The starting design was a 126-residue nanobody set against a largely helical surface of its target, a YbaB/EbfC DNA-binding family protein from Micromonosporaceae.

Target sequence: MTGPIEQFRTELEASPISGRSPDGWVQVGRDRHGEISVRIEPGAFRSLSHRQLTDEIRGALTAAVADYSRISDRLFQRWGGAW

Starting nanobody: QVQLQESGGGLVQAGGSLRLSCAASGSTFIILFMGWYRQAPGKEREFVAGIARGGSTKYADSVKGRFTISRDNAKNTVYLQMNSLKPEDTAVYYCAVLAVDTGNVFGGSSDLETYWGQGTQVTVSS

A model of the two together, with the target as the first chain:
């Protein structure tokens, strides 16, 4: 039998998340099954230095972590006093 | 690991006010929920108030209208403003934080853990 914190974890892990870099060159995601995706826009390797691309990847990951936090906030009212 | 530093407790007369603070520190954690529980002698620990990272709040019925919870995400600090205090509010107040390691966001096992402060005594005299 699944407890409230484990049900919250299951719902959060099954929620798709995504993050897009500030300049839009990189998008990362995790689907409901935990599969990771990365998209790098065409021309990024011609237009960006290695450092700029690294910064865009980091920005996309940071945005995805923010998306994770947003989803947890949505779930809060169901689980907020049960943790 | 997340470590919690509580402050602001003490002795106050009924009708008075206190403000509790709890600062969370640690590396690589996202703090999803912060809140306060309390435990009076001989009683079960009870939920008082909680706040999500995005600002949504929840309160126990016994404190609604008198207590206000807030957080500063830049400082990872949660505050509890306690007004119109009653002797029934006398308890040890515990800061509580629900956190996840950032490395687990993308498909590691979720390592959601509740971290507890050491507690701060609030005593309300009549």
């Amino acid at each position: 039998m699944t407890g409230p914190i484990e049900q919250f974890r299951t719902e959060l892990e099954a929620s798709p998340i995504s993050g897009r870099s500030p300049d839009g060159w990189v998008q990362v995601g995790r689907d409901r099954h935990g599969e990771i995706s990365v998209r790098i826009e065409p021309g990024a390797f011609r237009s960006l230095s290695h450092r700029q691309l690294t910064d865009e990847i980091r920005g996309a990951l940071t945005a995805a972590v923010a998306d994770y936090s947003r989803i947890s906030d949505r779930l809060f009212q169901r689980w907020g006093g049960a943790w | 690991q997340v470590q919690l530093q509580e402050s602001g407790g003490g002795l106050v007369q009924a009708g008075g006010s206190l403000r509790l603070s709890c600062a969370a520190s640690g590396s690589t954690f996202i703090i999803l929920f912060m809140g306060w529980y309390r435990q009076a002698p001989g009683k079960e620990r009870e939920f008082v108030a909680g706040i999500a990272r995005g600002g949504s709040t929840k309160y126990a019925d016994s404190v609604k209208g008198r207590f206000t919870i807030s957080r500063d995400n830049a400082k990872n600090t949660v505050y509890l403003q306690m007004n119109s205090l009653k002797p029934e509010d006398t308890a040890v107040y515990y800061c509580a934080v629900l956190a996840v390691d950032t490395g687990n966001v993308f498909g590691g096992s979720s390592d959601l853990e509740t971290y507890w402060g050491q507690g701060t005594q609030v005593t309300v005299s009549s």

CDR1 and CDR2 lay along the target's helix from Val65 to Phe76, while CDR3 reached its N-terminal helix and a hydrophobic patch around Ile36 and Leu61. Numbering is sequential along each chain, not by an antibody scheme. All structures and binding effects here were computed, and would need confirming by experiment.

The first round put isoleucine in place of CDR3's Val105, which touched target Tyr68 and hydrogen-bonded through its backbone to target Arg30. Predicted affinity held about level. Isoleucine kept both contacts and reached target Val65, apparently to little benefit, so valine stayed.

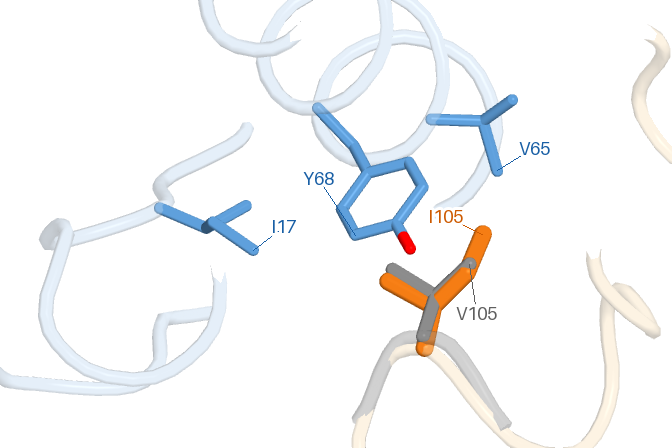
Isoleucine (orange) in place of Val105 (gray), with target Ile17, Val65 and Tyr68 (blue). Each close-up shows one of several predicted models, with close polar atoms joined by dashes; only those that persist from model to model count as bonds in the text.

Next came valine in place of CDR2's Ile51, which grazed target Phe76, together with aspartate in place of CDR3's Phe106, which nestled among target Ile17, Val28, Ile36, Leu61 and Ala64. Predicted binding was weaker, and no reliable pose emerged. Burying a charge in that greasy patch was probably costly, though the swaps were not separated.

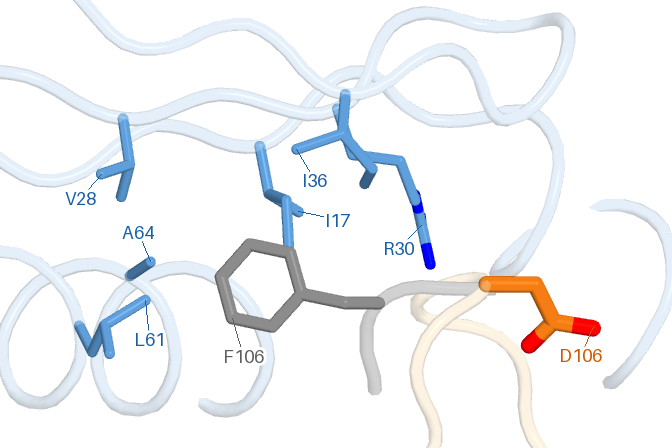
Aspartate at 106, laid onto the earlier pose, with target Ile17, Val28, Ile36, Leu61 and Ala64.

Phenylalanine then went in place of CDR3's Leu98, which rested on target Ile5. The modelled interaction was about as strong as before, and leucine stayed. The ring met target Trp83 instead, while binder Arg53 lost its backbone bond to target Asp73, perhaps an even trade.

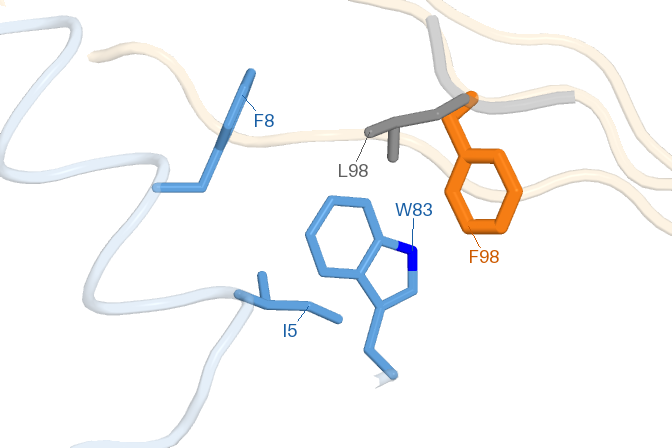
Phenylalanine at 98, with target Ile5, Phe8 and Trp83.

Alanine in place of Leu98 shortened that same neighbour of target Ile5. Predicted affinity fell. The model settled on no dependable pose, but a methyl group plausibly left hydrophobic space unfilled.

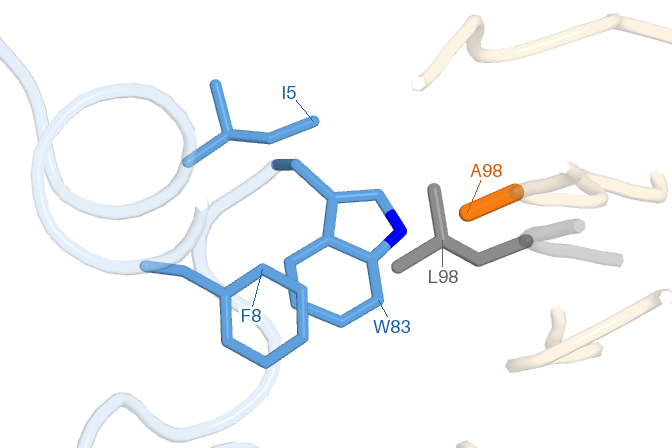
Alanine at 98, with target Ile5, Phe8 and Trp83.

In CDR2, phenylalanine was tried in place of Lys58, which lay against target Phe76. This variant was less likely to bind, by the model. Its placement was uncertain; a rigid ring may not have fitted where flexible lysine did.

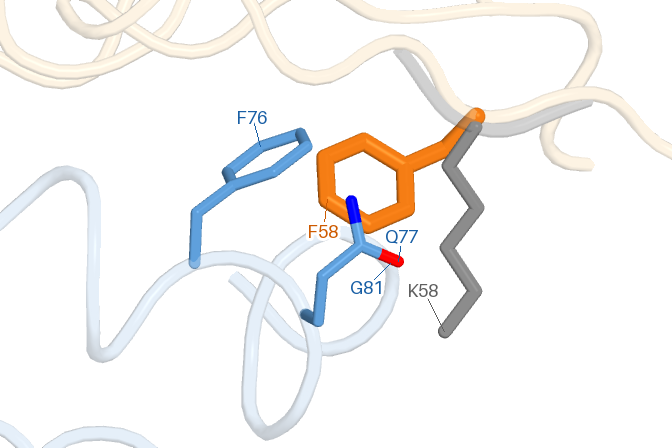
Phenylalanine at 58, laid onto the earlier pose, with target Phe76, Gln77 and Gly81.

The next swap was phenylalanine in place of CDR3's Leu112, which contacted target Phe8 and Arg9. Predicted binding was essentially unchanged, so leucine remained. The ring kept those partners and added target Leu12, suggesting room for bulk but little reward.

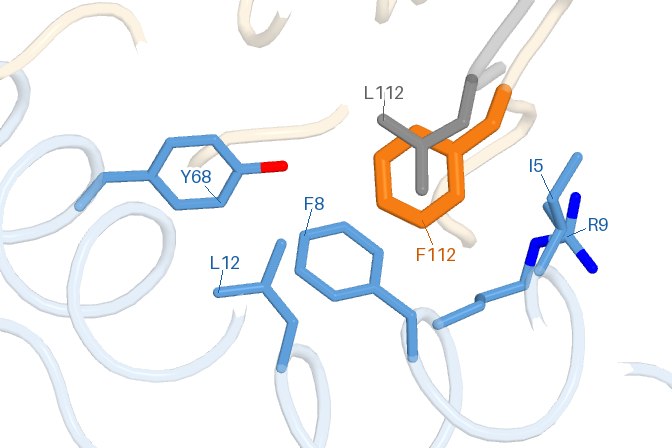
Phenylalanine at 112, with target Phe8, Arg9 and Leu12.

Asparagine in place of Leu112 brought an amide to that position beside target Phe8 and Arg9. The modelled interaction got weaker, leaving no trustworthy pose. Since phenylalanine had been tolerated, lost nonpolar surface was the likely cause.

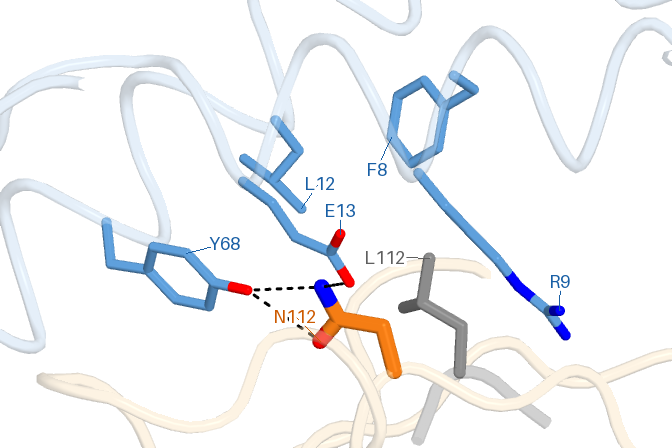
Asparagine at 112, with target Phe8, Arg9 and Leu12.

Another round put glutamine in place of Leu98, next to target Ile5. Predicted affinity fell, and the binder could not be placed with confidence. Taken with alanine and phenylalanine, this suggested that the position needed both size and hydrophobicity.

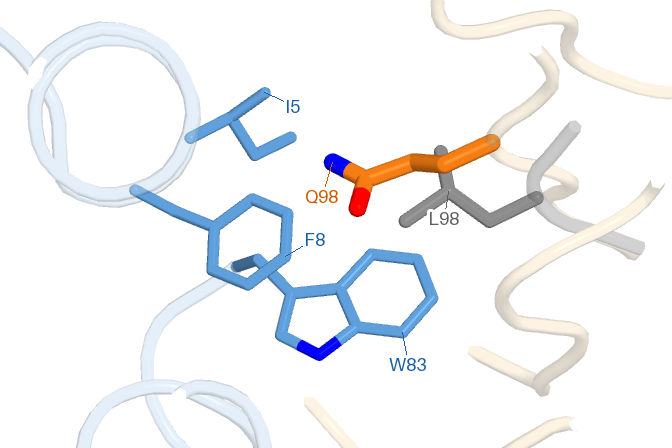
Glutamine at 98, with target Ile5, Phe8 and Trp83.

Still on the starting sequence, serine went in place of CDR2's Arg53, whose backbone hydrogen-bonded to target Asp73. The modelled interface improved, and this became the working design. Serine kept the backbone bond and added one from its hydroxyl to the same aspartate, a plausible source of the gain. The pose also shifted: binder Leu32, Phe33 and Arg45 picked up target Ser69, Ile5 and Met1, respectively, while binder Phe47, Phe106 and Leu112 left target Gly81, Ile17 and Phe8.

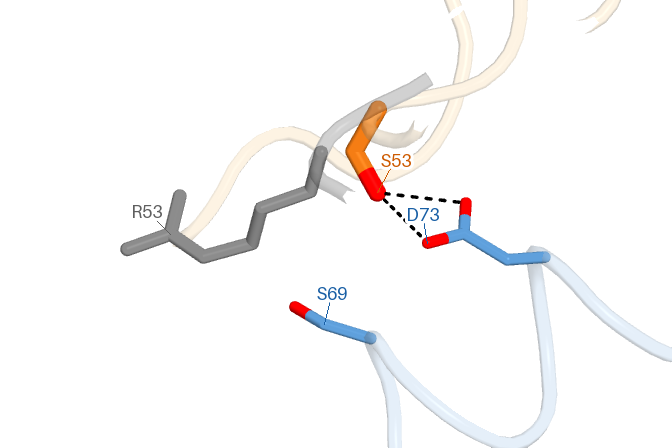
Serine at 53, with target Ser69 and Asp73.

On that background came isoleucine in place of CDR3's Thr102, which touched target Val65. Predicted binding was weaker. Isoleucine found no stable partner, and although binder Thr114 gained a hydrogen bond to target Arg9, binder Lys58 lost its bond to the backbone of target Phe76. The cost may have lain in this wider rearrangement.

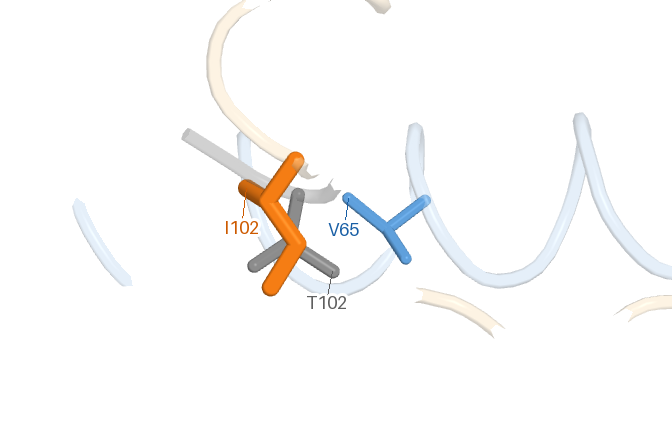
Isoleucine at 102, with target Val65.

Proline was then put in place of CDR2's Ala52, which sat against target Phe76. The modelled interface deteriorated. Proline still touched that residue, but binder Ser56 lost its packing there and Lys58 its hydrogen bond, as though the stiffer backbone had displaced the loop.

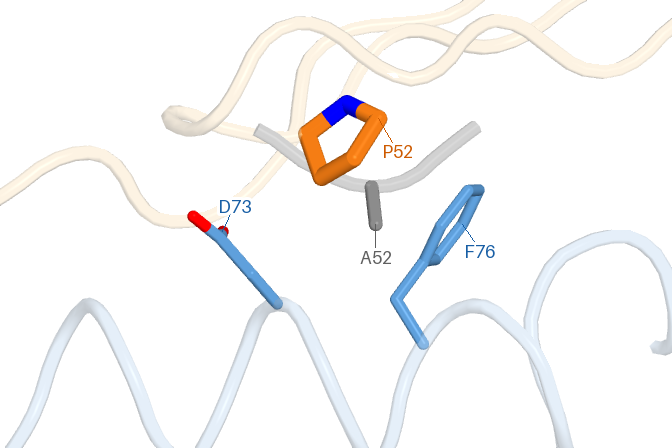
Proline at 52, with target Asp73 and Phe76.

Glycine in place of Thr102 removed the side chain that met target Val65. By the model, the result was less likely to bind. Glycine made no lasting contact; binder Phe106 gained target Val28 and Gly29, but binder Leu32 left target Ser69, and the Lys58 bond went again. Extra loop flexibility may have contributed.

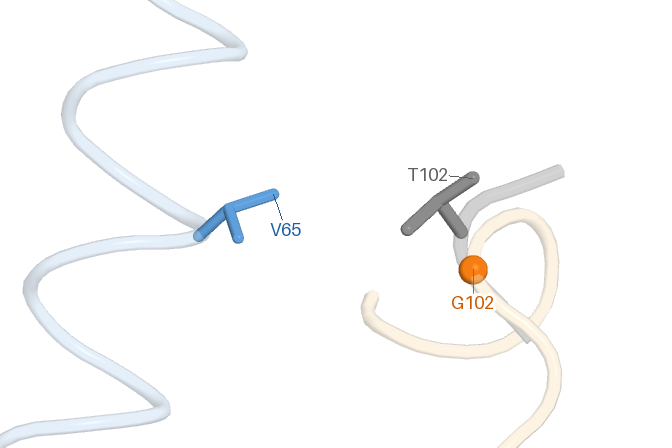
Glycine at 102, with target Val65.

The following round combined leucine in place of Phe106, then on target Ile36, Leu61 and Ala64, with tryptophan in place of Leu112, then against target Arg9, Leu12, Glu13 and Tyr68. Predicted affinity fell sharply. Leu106 touched only target Ile17 and Ala64, while Trp112 met target Phe8, Arg9 and Leu12 but lacked the earlier backbone bond to Arg9. An underfilled patch, an oversized indole or both could have been responsible.

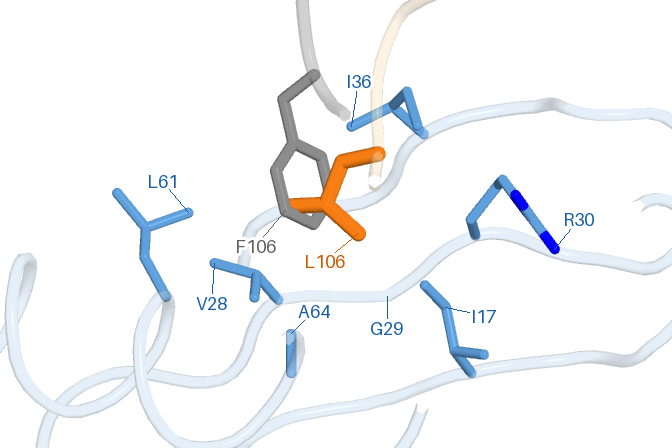
Leucine at 106, with target Ile17, Ile36, Leu61 and Ala64.

In CDR1, valine went in place of Leu32, which lay across target Tyr68, Ser69 and Ser72. The modelled interaction weakened. Valine kept Tyr68 but otherwise met target Phe8 and Leu12, and binder Thr102 came off target Val65. The shorter branch probably seated the loops differently.

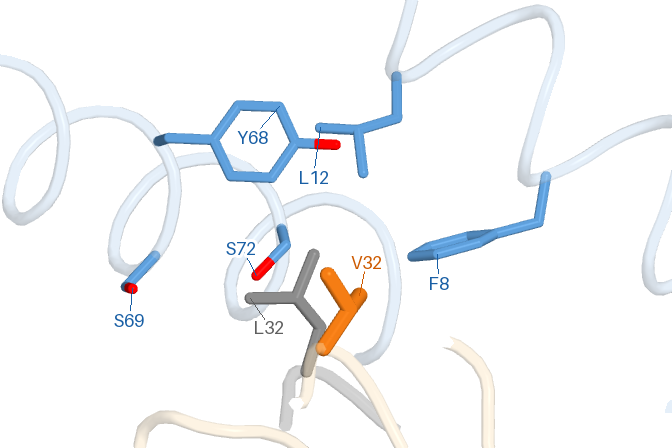
Valine at 32, with target Phe8, Leu12, Tyr68, Ser69 and Ser72.

Leucine in place of CDR1's Phe33, which touched target Ile5, Phe76 and Trp83, was paired with aspartate in place of Thr102, beside target Val65. Together they made predicted binding weaker. Leu33 reached target Phe8, Phe76 and Trp83, whereas Asp102 held no steady contact. That echoed the earlier swaps at 102, but neither change could be blamed alone.

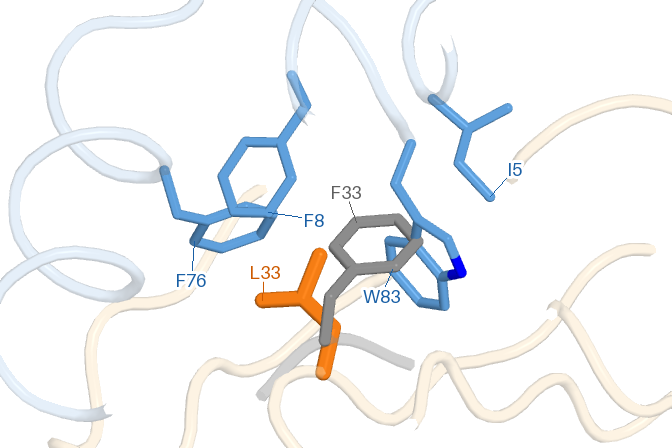
Leucine at 33, with target Ile5, Phe8, Phe76 and Trp83.

Isoleucine was next tried in place of Phe33, amid target Ile5, Phe76 and Trp83. Predicted affinity rose, and the swap joined Ser53 in the working design. Ile33 exchanged target Ile5 for Phe8 and kept the other partners. A compact branched chain may have fitted among those aromatics better than another ring, although leucine had reached the same residues, so the contacts alone did not explain the gain.

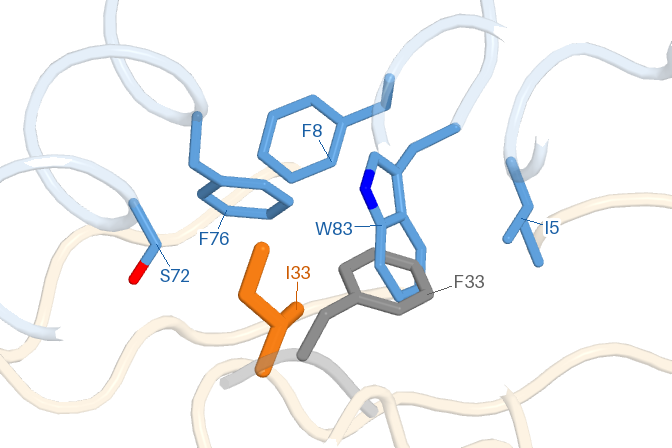
Isoleucine at 33, with target Ile5, Phe8, Phe76 and Trp83.

Glutamine then went in place of CDR1's Ile30, which only brushed target Val65 and Ser69, along with isoleucine in place of Thr102, on target Val65. The modelled interface improved, and both were kept. Gln30 lay against Val65 and hydrogen-bonded to Ser69, and this time Ile102 held on to Val65. Binder Leu98 gained target Trp83, while binder Val105 left target Val65 and Tyr68. Ile102 had been unfavourable earlier, so either glutamine outweighed it or the new surroundings, including Ile33, suited it better.

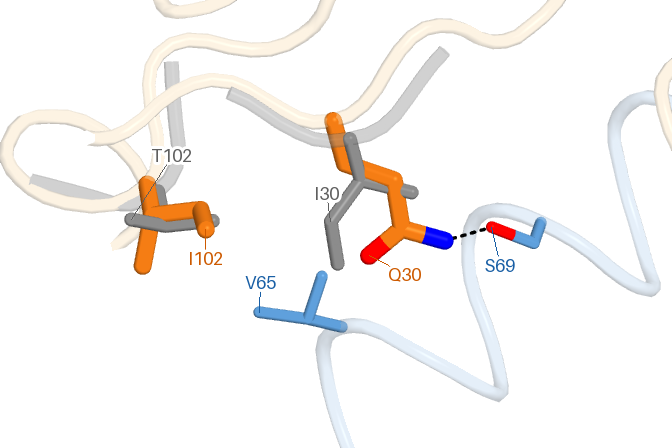
Glutamine at 30 and isoleucine at 102, with target Val65 and Ser69.

That design, carrying Gln30, Ile33, Ser53 and Ile102, was the best of the run. Its predicted binding was far stronger than the starting design's, though the interface was modelled with only moderate confidence.

Final nanobody: QVQLQESGGGLVQAGGSLRLSCAASGSTFQILIMGWYRQAPGKEREFVAGIASGGSTKYADSVKGRFTISRDNAKNTVYLQMNSLKPEDTAVYYCAVLAVDIGNVFGGSSDLETYWGQGTQVTVSS

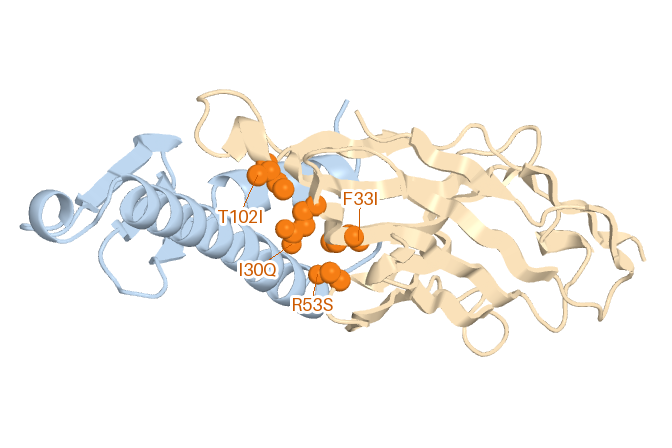
The final complex, with the target pale blue, the binder pale orange and side chains changed from the start as orange spheres.

Against this target, the predictions favoured well-fitted hydrophobic side chains edged by hydrogen bonds. On the binder, that meant phenylalanine at 106 for the target's Ile36 and Leu61 patch, isoleucine at 33 among target Phe8, Phe76 and Trp83, and leucine at 32 over target Ser69 and Ser72. Leucine sufficed at 98 and 112, facing the target's N-terminal helix, with phenylalanine merely tolerated. At the edges, the model preferred keeping Lys58, bonded to the backbone of target Phe76 and Trp79, and pairing Gln30 with Ile102 around target Val65. It also favoured serine at 53, although its bond to target Asp73 was not evident in the final interface. The changes to avoid were small or polar residues at 98, asparagine at 112, valine at 32, proline at 52, phenylalanine at 58, lone swaps at 102 and, judging only from paired swaps, giving up the ring at 106.